Residue replacements in a nanobody against a DUF3781 domain-containing protein

The starting design is a 124-residue nanobody (VHH) modelled against a DUF3781 domain-containing protein from Lactobacillaceae, of which the sequence shown may be one domain.

Starting design: QVQLQESGGGLVQAGGSLRLSCTTSGFDSNYKVLSWFRQAPGEEREFVGEIALKVNFSRYADSVKGRFTISRDNAKNTFYLQMNSLKTEDTAVYYCARSKGFFKGDRPAYNDPWGQGTQVTVSS

Target: MDLAQISQRVSYTELVYQRVNKKLNIELSKPAIEALVQAVLSDATTTIERRGKNYYVSSVTRQVQLVVNAGNFRLITVNKL

In silico complex, binder last:
């Protein structure tokens, strides 16, 4: 389990960008969403847990959790903490 | 209903600092991404940086990273662009904009029309 490895491999489908904005009730651009994901993955306080097929990556500082498929590293969704 | 108004531009010597303001008269500024752009004569508008307070997030173009900072004065519904260590290549008209949260192709959609902006001129 390695946050840096996820950071290098994370990928995005077209639909996930609108899903992120909907789930967070916010209006980020695609580059901003990708930068936010990288910020969560690089924060020193970020925690990671594998649950089934997915990594759950949580940042308390940003009140955001990423859900990343552990097999193909696609961002599946985000959750507001 | 809500318009963004840029101010605080001027003439400054290279190495100097300047703070631009983006005043909003609206609500929901905490839910919107506020972006700064700039445009030099004969060039396309260039992304400078943006802030999303709701998720404690900001990002900047590589050309200004470490020199420019976006902040907010909650009491005044005003966002600031603090520009330090200015260079002649920072000379441009600066604009602020709010993201609409959707895309036209791969580009983000921002509120239209863009205002007149505020001129920053950095002399050598």
């Amino acid at each position: 389990m390695d946050l840096a490895q996820i950071s290098q491999r994370v990928s995005y489908t077209e639909l996930v960008y609108q899903r992120v904005n909907k789930k967070l009730n916010i209006e980020l651009s695609k580059p901003a969403i990708e930068a936010l994901v990288q910020a969560v993955l690089s924060d020193a306080t970020t925690t990671i847990e594998r649950r089934g097929k997915n990594y759950y990556v949580s940042s308390v500082t940003r009140q955001v959790q990423l859900v990343v498929n552990a097999g193909n590293f696609r961002l599946i969704t985000v959750n507001k903490l | 209903q809500v318009q963004l108004q840029e101010s605080g531009g001027g003439l400054v010597q290279a190495g100097g600092s300047l703070r631009l303001s983006c005043t909003t008269s609206g609500f929901d500024s905490n839910y919107k991404v506020l972006s700064w752009f700039r445009q030099a004569p004969g060039e396309e508008r260039e992304f400078v940086g943006e802030i999303a307070l709701k998720v404690n997030f900001s990002r900047y173009a590589d050309s200004v990273k470490g020199r420019f900072t976006i902040s907010r004065d909650n009491a005044k519904n005003t966002f600031y662009l603090q520009m330090n260590s200015l260079k002649t290549e920072d000379t441009a008209v600066y604009y602020c904009a709010r993201s609409k949260g959707f895309f036209k192709g791969d580009r983000p959609a921002y509120n239209d029309p863009w205002g007149q902006g505020t001129q920053v001129t950095v002399s050598s």

Numbering runs sequentially along each chain and follows no antibody scheme. The structures and the effects described are all computed, and none has been checked by experiment.

All three binding loops reach the target. In CDR1, binder K32 forms a salt bridge with target E27, and binder V33 rests against target loop residues E27 and L28. In CDR2, binder K54 hydrogen-bonds to the backbone of target N25 and lies against target I26, binder V55 meets target L36 and V64, and the backbone of binder N56 bonds to target R62. Binder F57 covers a target helix at A32, A35, L36 and A39, with binder R59 alongside on target P31 and A32. In CDR3, binder F103 contacts target Y17 and Q18.

Each variant is made from the reference, the best design so far, and compared with it. The starting design is the first reference, and replacements always refer to the binder.

1. N56G/K104S lowers predicted affinity sharply. In the reference, binder N56 bonds to target R62 through its backbone, while K104 in CDR3 has no steady partner. Glycine keeps the backbone groups but adds flexibility, which may loosen CDR2. The variant cannot be placed reliably on the target, so its own contacts are unknown.

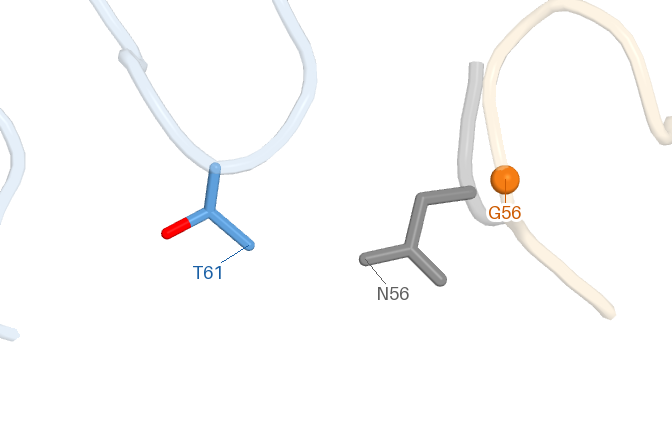
N56G near target T61, with the variant overlaid on the reference pose, the old side chain in gray, the new residue in orange and the target in blue. Only one of the repeated predictions is pictured each time, with dashes for its possible hydrogen bonds; only those that persist from model to model count as bonds in the text.

2. With Y31G/S99G, the modelled interaction gets weaker. Binder Y31 in CDR1 has no stable contact, and binder S99 in CDR3 only grazes target E27, so the old contacts do not explain the loss. The new pose is uncertain. Two added glycines may leave the loops less well organized.

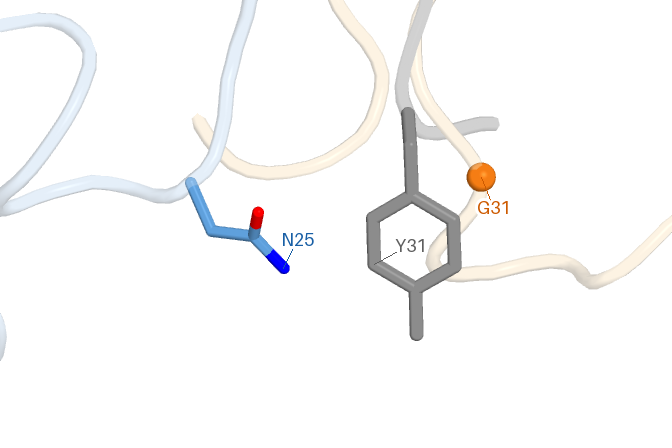
Y31G beside target N25.

3. V33T/G101N brings a large fall in predicted affinity. Threonine puts a hydroxyl where binder V33 lies against target E27 and L28, and asparagine adds a side chain where binder G101 in CDR3 skims target N21 and E27. No dependable pose emerges. Buried polarity or crowding could be responsible.

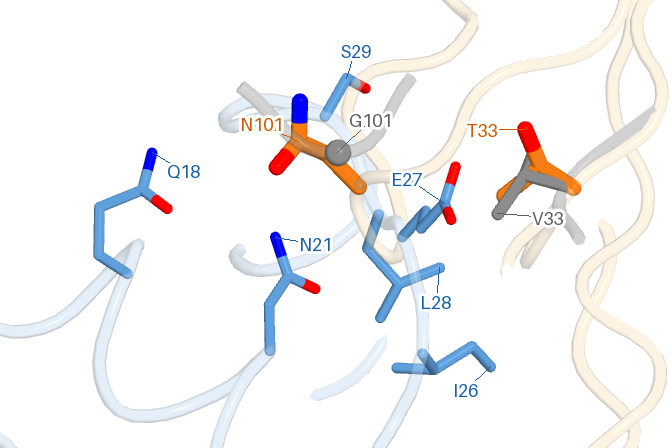
V33T and G101N overlaid on the reference pose, with target Q18, N21 and I26 to S29.

4. Predicted affinity falls with F57W/F102S. Binder F57 fits over the alanines and L36 of the target helix, whereas binder F102 in CDR3 only brushes target Q18. The larger tryptophan ring may fit that surface poorly, but the variant's placement is unresolved and the serine may also contribute.

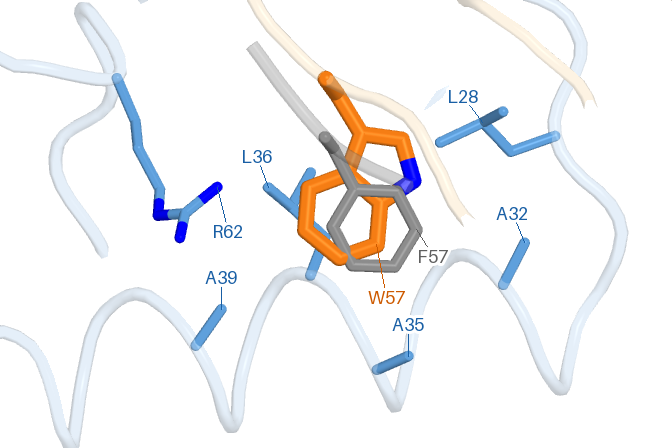
F57W with target L28, A32, A35, L36, A39 and R62.

5. E50Y/G101N makes the modelled interaction much weaker. Binder E50 in CDR2 is in marginal contact with target S29 and A32, as binder G101 is with target N21 and E27. Both replacements add bulk near the target, and the complex has no clear arrangement. G101N has now appeared in two losses, though neither tests it alone.

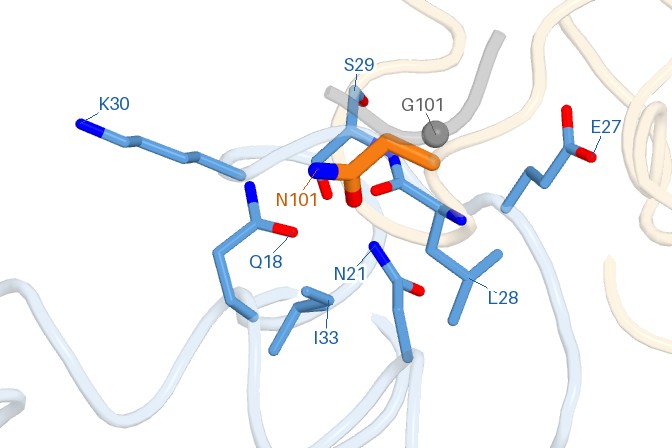
G101N superimposed on the reference pose, among target residues including Q18, N21, E27 and L28.

6. N56S/F57L reduces predicted affinity. Serine could in principle keep the backbone bond to target R62. Leucine remains hydrophobic but lacks the broad ring that spans the target helix from A32 to A39. Reduced coverage is a plausible cause, although there is no reliable pose to confirm it.

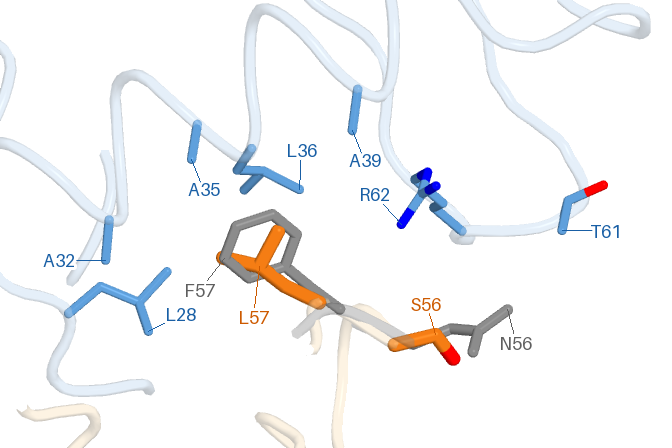
N56S and F57L with target T61, R62 and the helix residues A32, A35, L36 and A39.

7. The modelled interaction weakens with K54S/F57L. Serine is probably too short to reach the backbone of target N25 as binder K54 does, and leucine again removes the aromatic ring from the target helix. The new contacts cannot be assigned, and either replacement could account for the loss. The starting design remains the reference.

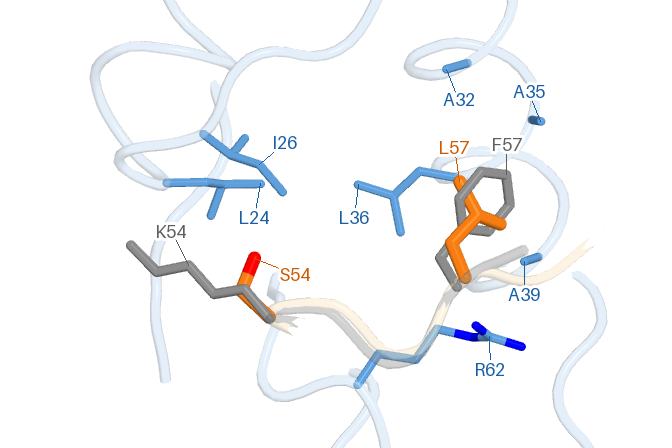
K54S and F57L with target residues including L24, I26, A32, A35, L36 and A39.

8. Y31R/F102P raises predicted affinity sharply. Where the tyrosine had no steady partner, binder R31 lies against target N25 and hydrogen-bonds to it, while forming both a salt bridge and a backbone-to-backbone bond with target E27. Binder P102 also rests on target E27, replacing the phenylalanine's faint contact with target Q18. Elsewhere, binder N56 gains a bond to the backbone of target T61, binder V33 eases away from target E27 and L28, and binder K54 loses its packing against target I26. A long, positive side chain suits this acidic spot, and proline may steady CDR3, but their shares of the gain cannot be separated. Both replacements are carried forward in the new reference.

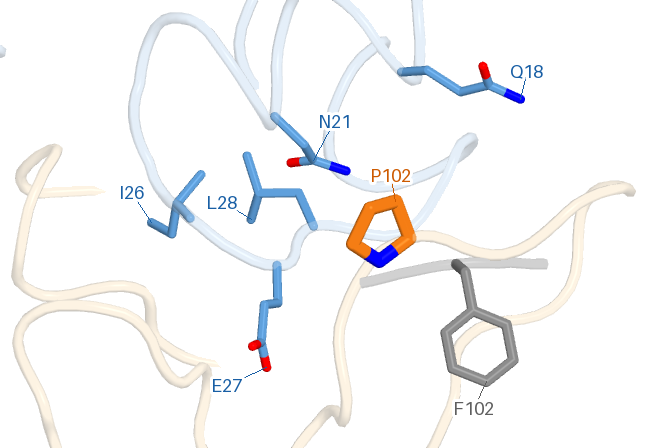
F102P with target Q18, N21, I26, E27 and L28.

9. Predicted affinity drops steeply with K32Y/A52V. Tyrosine removes the charge that binder K32 pairs with target E27. Valine adds a branched side chain in CDR2, where binder A52 just reaches target I26 and L28. With the pose undetermined, lost charge pairing and crowding both remain possible causes.

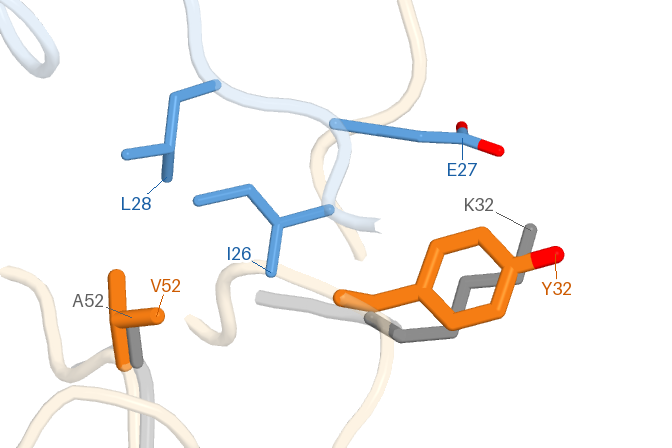
K32Y and A52V next to target I26, E27 and L28.

10. A52V/K104S greatly weakens the modelled interaction. Binder K32 is retained here, and binder K104 has no regular target contact to lose, yet no trustworthy pose results. This suggests that valine is poorly accommodated beside target I26 and L28, although removing a positive charge from CDR3 could matter too.

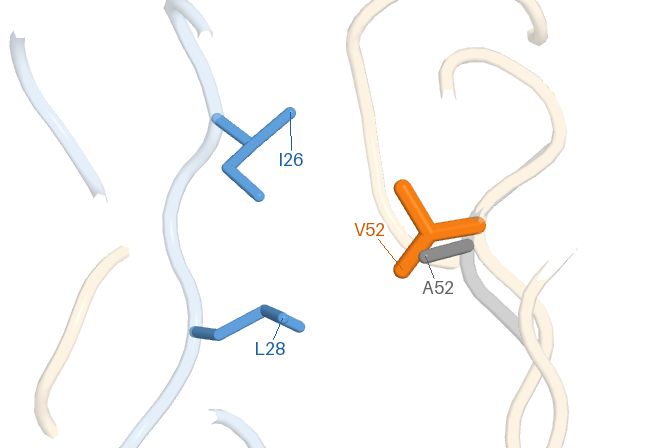
A52V beside target I26 and L28.

11. For A52V/G101T, predicted affinity is far lower. Two small binder residues, A52 near target I26 and L28 and G101 near target E27, give way to side chains that branch close to the backbone. Such shapes may keep the target loop from settling in, though the new geometry is uncertain. All three variants with A52V lose heavily, each with a different second replacement.

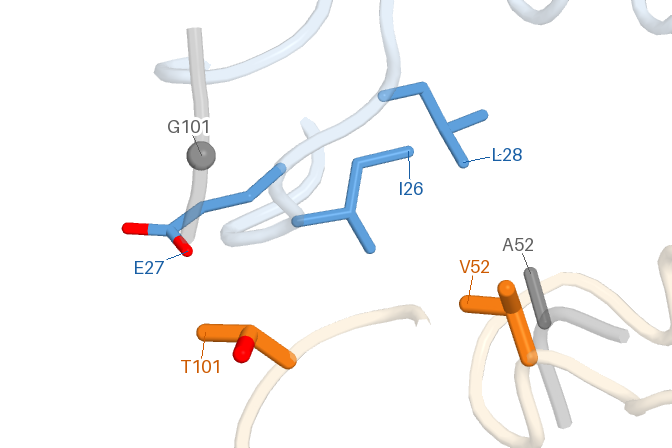
A52V and G101T along target I26, E27 and L28.

12. K32F/K54Y leaves the modelled interaction much weaker. Binder F32 still lies against target E27 but cannot form the salt bridge. Binder Y54 contacts target L24, I26 and K80, yet lacks the lysine's hydrogen bonds to the backbone of target L24 and N25. Binder R59 also loses its packing on target P31 and A32, as does binder P102 on target E27. Aromatic contact appears to be a poor substitute for the lysines' polar bonds.

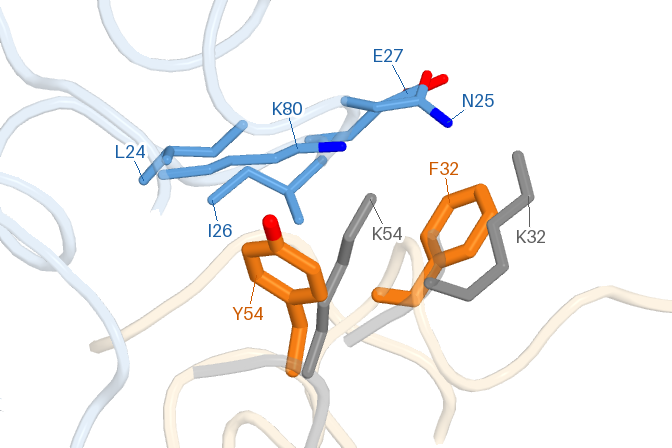
K32F and K54Y with target L24 to E27 and K80.

13. With N56T/G105Y, predicted affinity falls a long way. In the reference, binder N56 bonds to the backbone of target T61 and, through its own backbone, to target R62. Binder G105 in CDR3 has no consistent contact. Threonine may disturb the CDR2 bonds, or tyrosine may reshape CDR3, but the pose is too uncertain to tell.

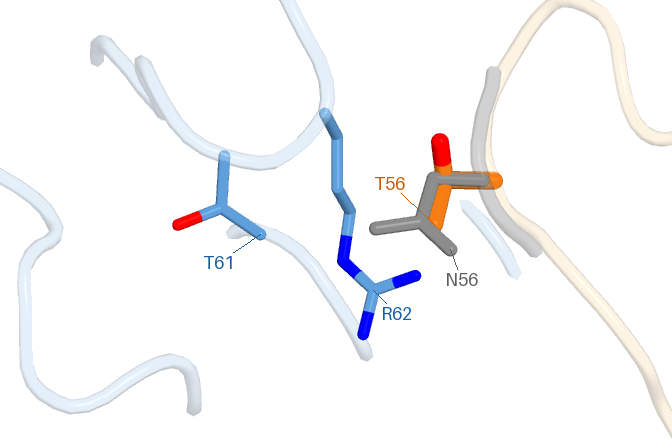
N56T beside target T61 and R62.

14. R31G/V33I causes a large drop in predicted affinity. Glycine removes the side chain that links binder R31 to target N25 and E27, while isoleucine enlarges a residue that only lightly meets target E27 and L28. The variant finds no well-defined placement. The result fits an important role for the arginine without isolating it.

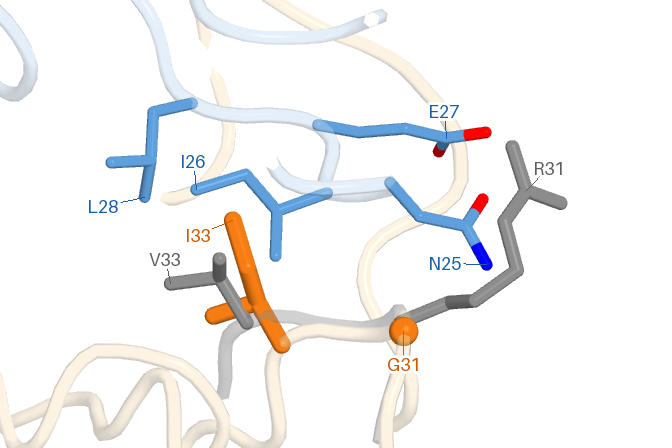
R31G and V33I along target N25 to L28.

15. The modelled interaction becomes far weaker with N56R/K100R. Binder R56 keeps the asparagine's hydrogen bonds to target T61 and R62, and binder R100 in CDR3 grazes target E27 just as the lysine does. The only contact lost is that of binder P102 with target E27, so the contacts do not readily explain a change this large.

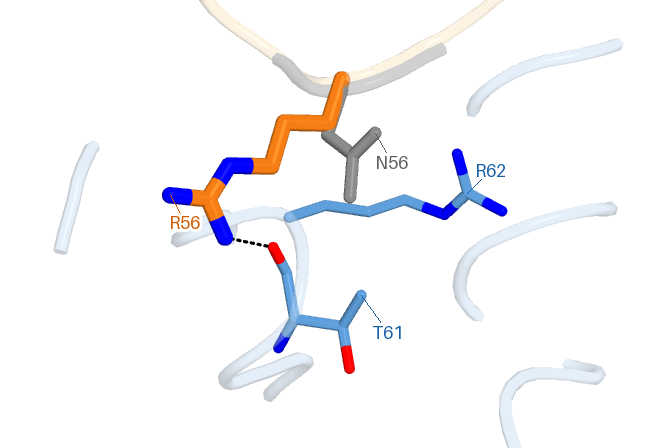
N56R beside target T61 and R62.

16. E50D/S99G cuts predicted affinity heavily. Binder E50 scarcely reaches target S29 and A32, and binder S99 scarcely reaches target E27, but shortening both leaves the complex without a clear pose. Direct contacts explain little here. These residues may instead support the shape of the binding loops.

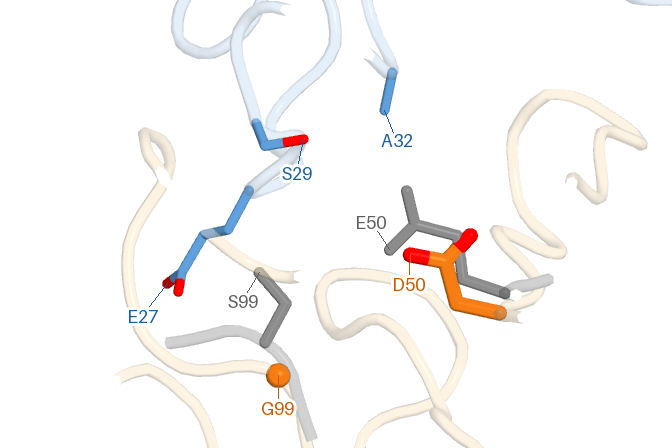
E50D and S99G with target E27, S29 and A32.

17. Predicted affinity falls sharply with R31D/R59P. Aspartate puts a negative charge where binder R31 pairs with target E27, which would be expected to repel. Proline removes the long side chain that binder R59 lays over target P31 and A32, and it may distort the CDR2 backbone. Both explanations are inferences, since the variant has no settled position on the target.

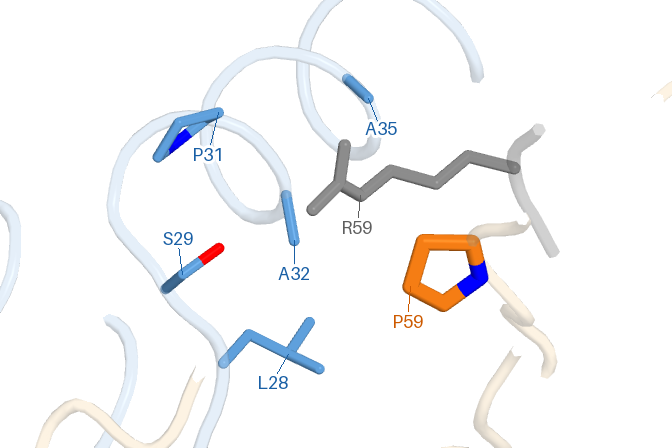
R59P with target L28, S29, P31, A32 and A35.

18. With G101A/P102S, the modelled interaction gets stronger. Binder A101 rests against target E27 and bonds to it through its own backbone, where glycine made only slight contact. Binder S102 has no steady partner, so the packing on target E27 effectively shifts one position along CDR3. A methyl group may fit where the larger asparagine and threonine do not, and removing proline may let the backbone adjust. The pair is carried forward together as the new reference.

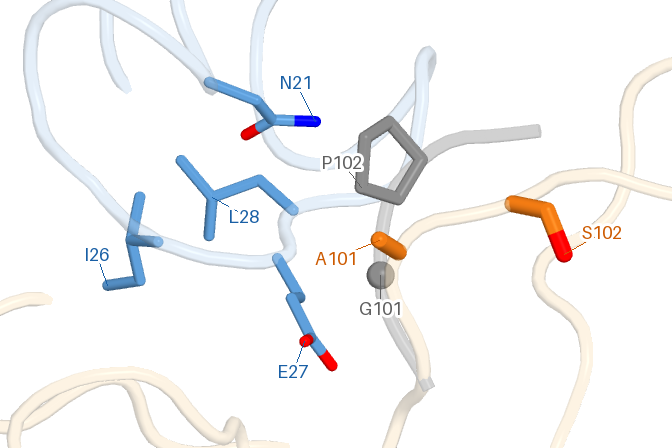
G101A and P102S with target N21, I26, E27 and L28.

19. F57M/R59V lowers predicted affinity by a wide margin. Binder M57 keeps contact with target A35 and L36 but misses target A32 and A39. Binder V59 reaches only target A32, giving up the arginine's contact with target P31 and its hydrogen bond to target S29. Packing also disappears between binder K54 and target K80, and between binder V55 and target V64, suggesting that CDR2 as a whole sits less snugly. The reference is unchanged.

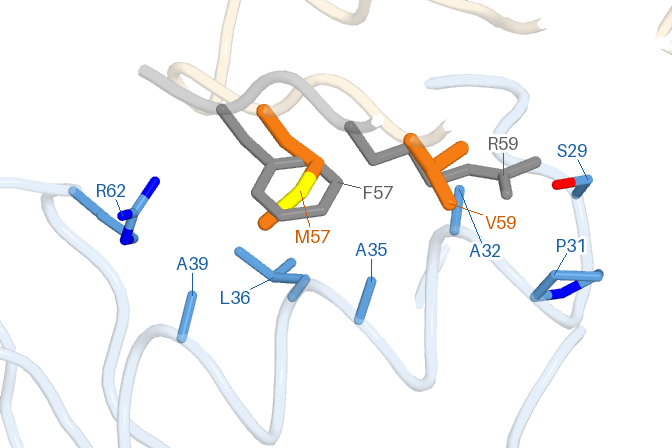
F57M and R59V with target S29, P31, A32, A35, L36, A39 and R62.

The best design overall is variant 18, which differs from the start by Y31R/G101A/F102S. Its predicted affinity is far above that of the starting design, and its interface is modelled with moderate confidence.

Final design: QVQLQESGGGLVQAGGSLRLSCTTSGFDSNRKVLSWFRQAPGEEREFVGEIALKVNFSRYADSVKGRFTISRDNAKNTFYLQMNSLKTEDTAVYYCARSKASFKGDRPAYNDPWGQGTQVTVSS

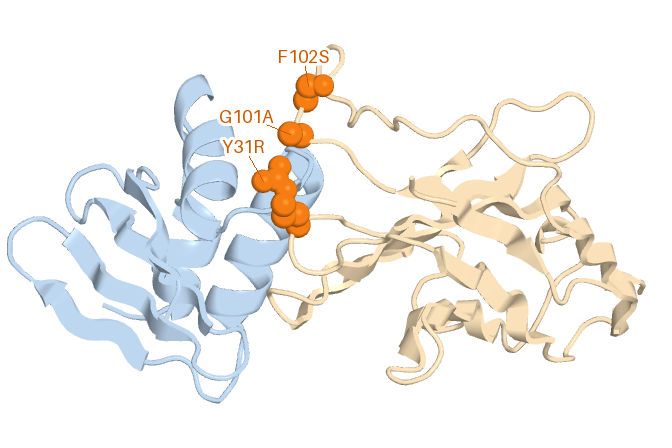
The whole final complex, with the target in pale blue, the binder in pale orange and the side chains that differ from the start as orange spheres.

The predictions favor a binder that surrounds target E27 with positive charge and backbone hydrogen bonds. Binder R31 and K32 supply the salt bridges, with R31 also bonding to target N25, and the backbones of binder R31, K100 and A101 all bond to target E27. A lysine at binder position 54 reaches the nearby backbone of target L24 and N25. Binder position 101 suits a small residue such as alanine, and position 102 then needs no target contact.

On the target helix, the predictions favor broad hydrophobic coverage: phenylalanine at binder position 57 across target A32, A35, L36 and A39, and valine at binder position 55 against target L36 and V64. Binder R59 has the length to lie over target P31 and A32 while bonding to target S29, which binder P108 also contacts. Binder N56 ties CDR2 to target R62, and every variant that replaces it fares worse.

The predictions disfavor removing or reversing the positive charges at binder positions 31, 32, 54 and 59, exchanging binder F57 for another hydrophobic residue, and placing branched or larger side chains than alanine at binder positions 52 and 101. Variants that add glycines to the loops or alter binder V33 or E50 also lose. Because every variant changes two residues, these preferences are best supported where a repeated outcome agrees with a specific modelled contact.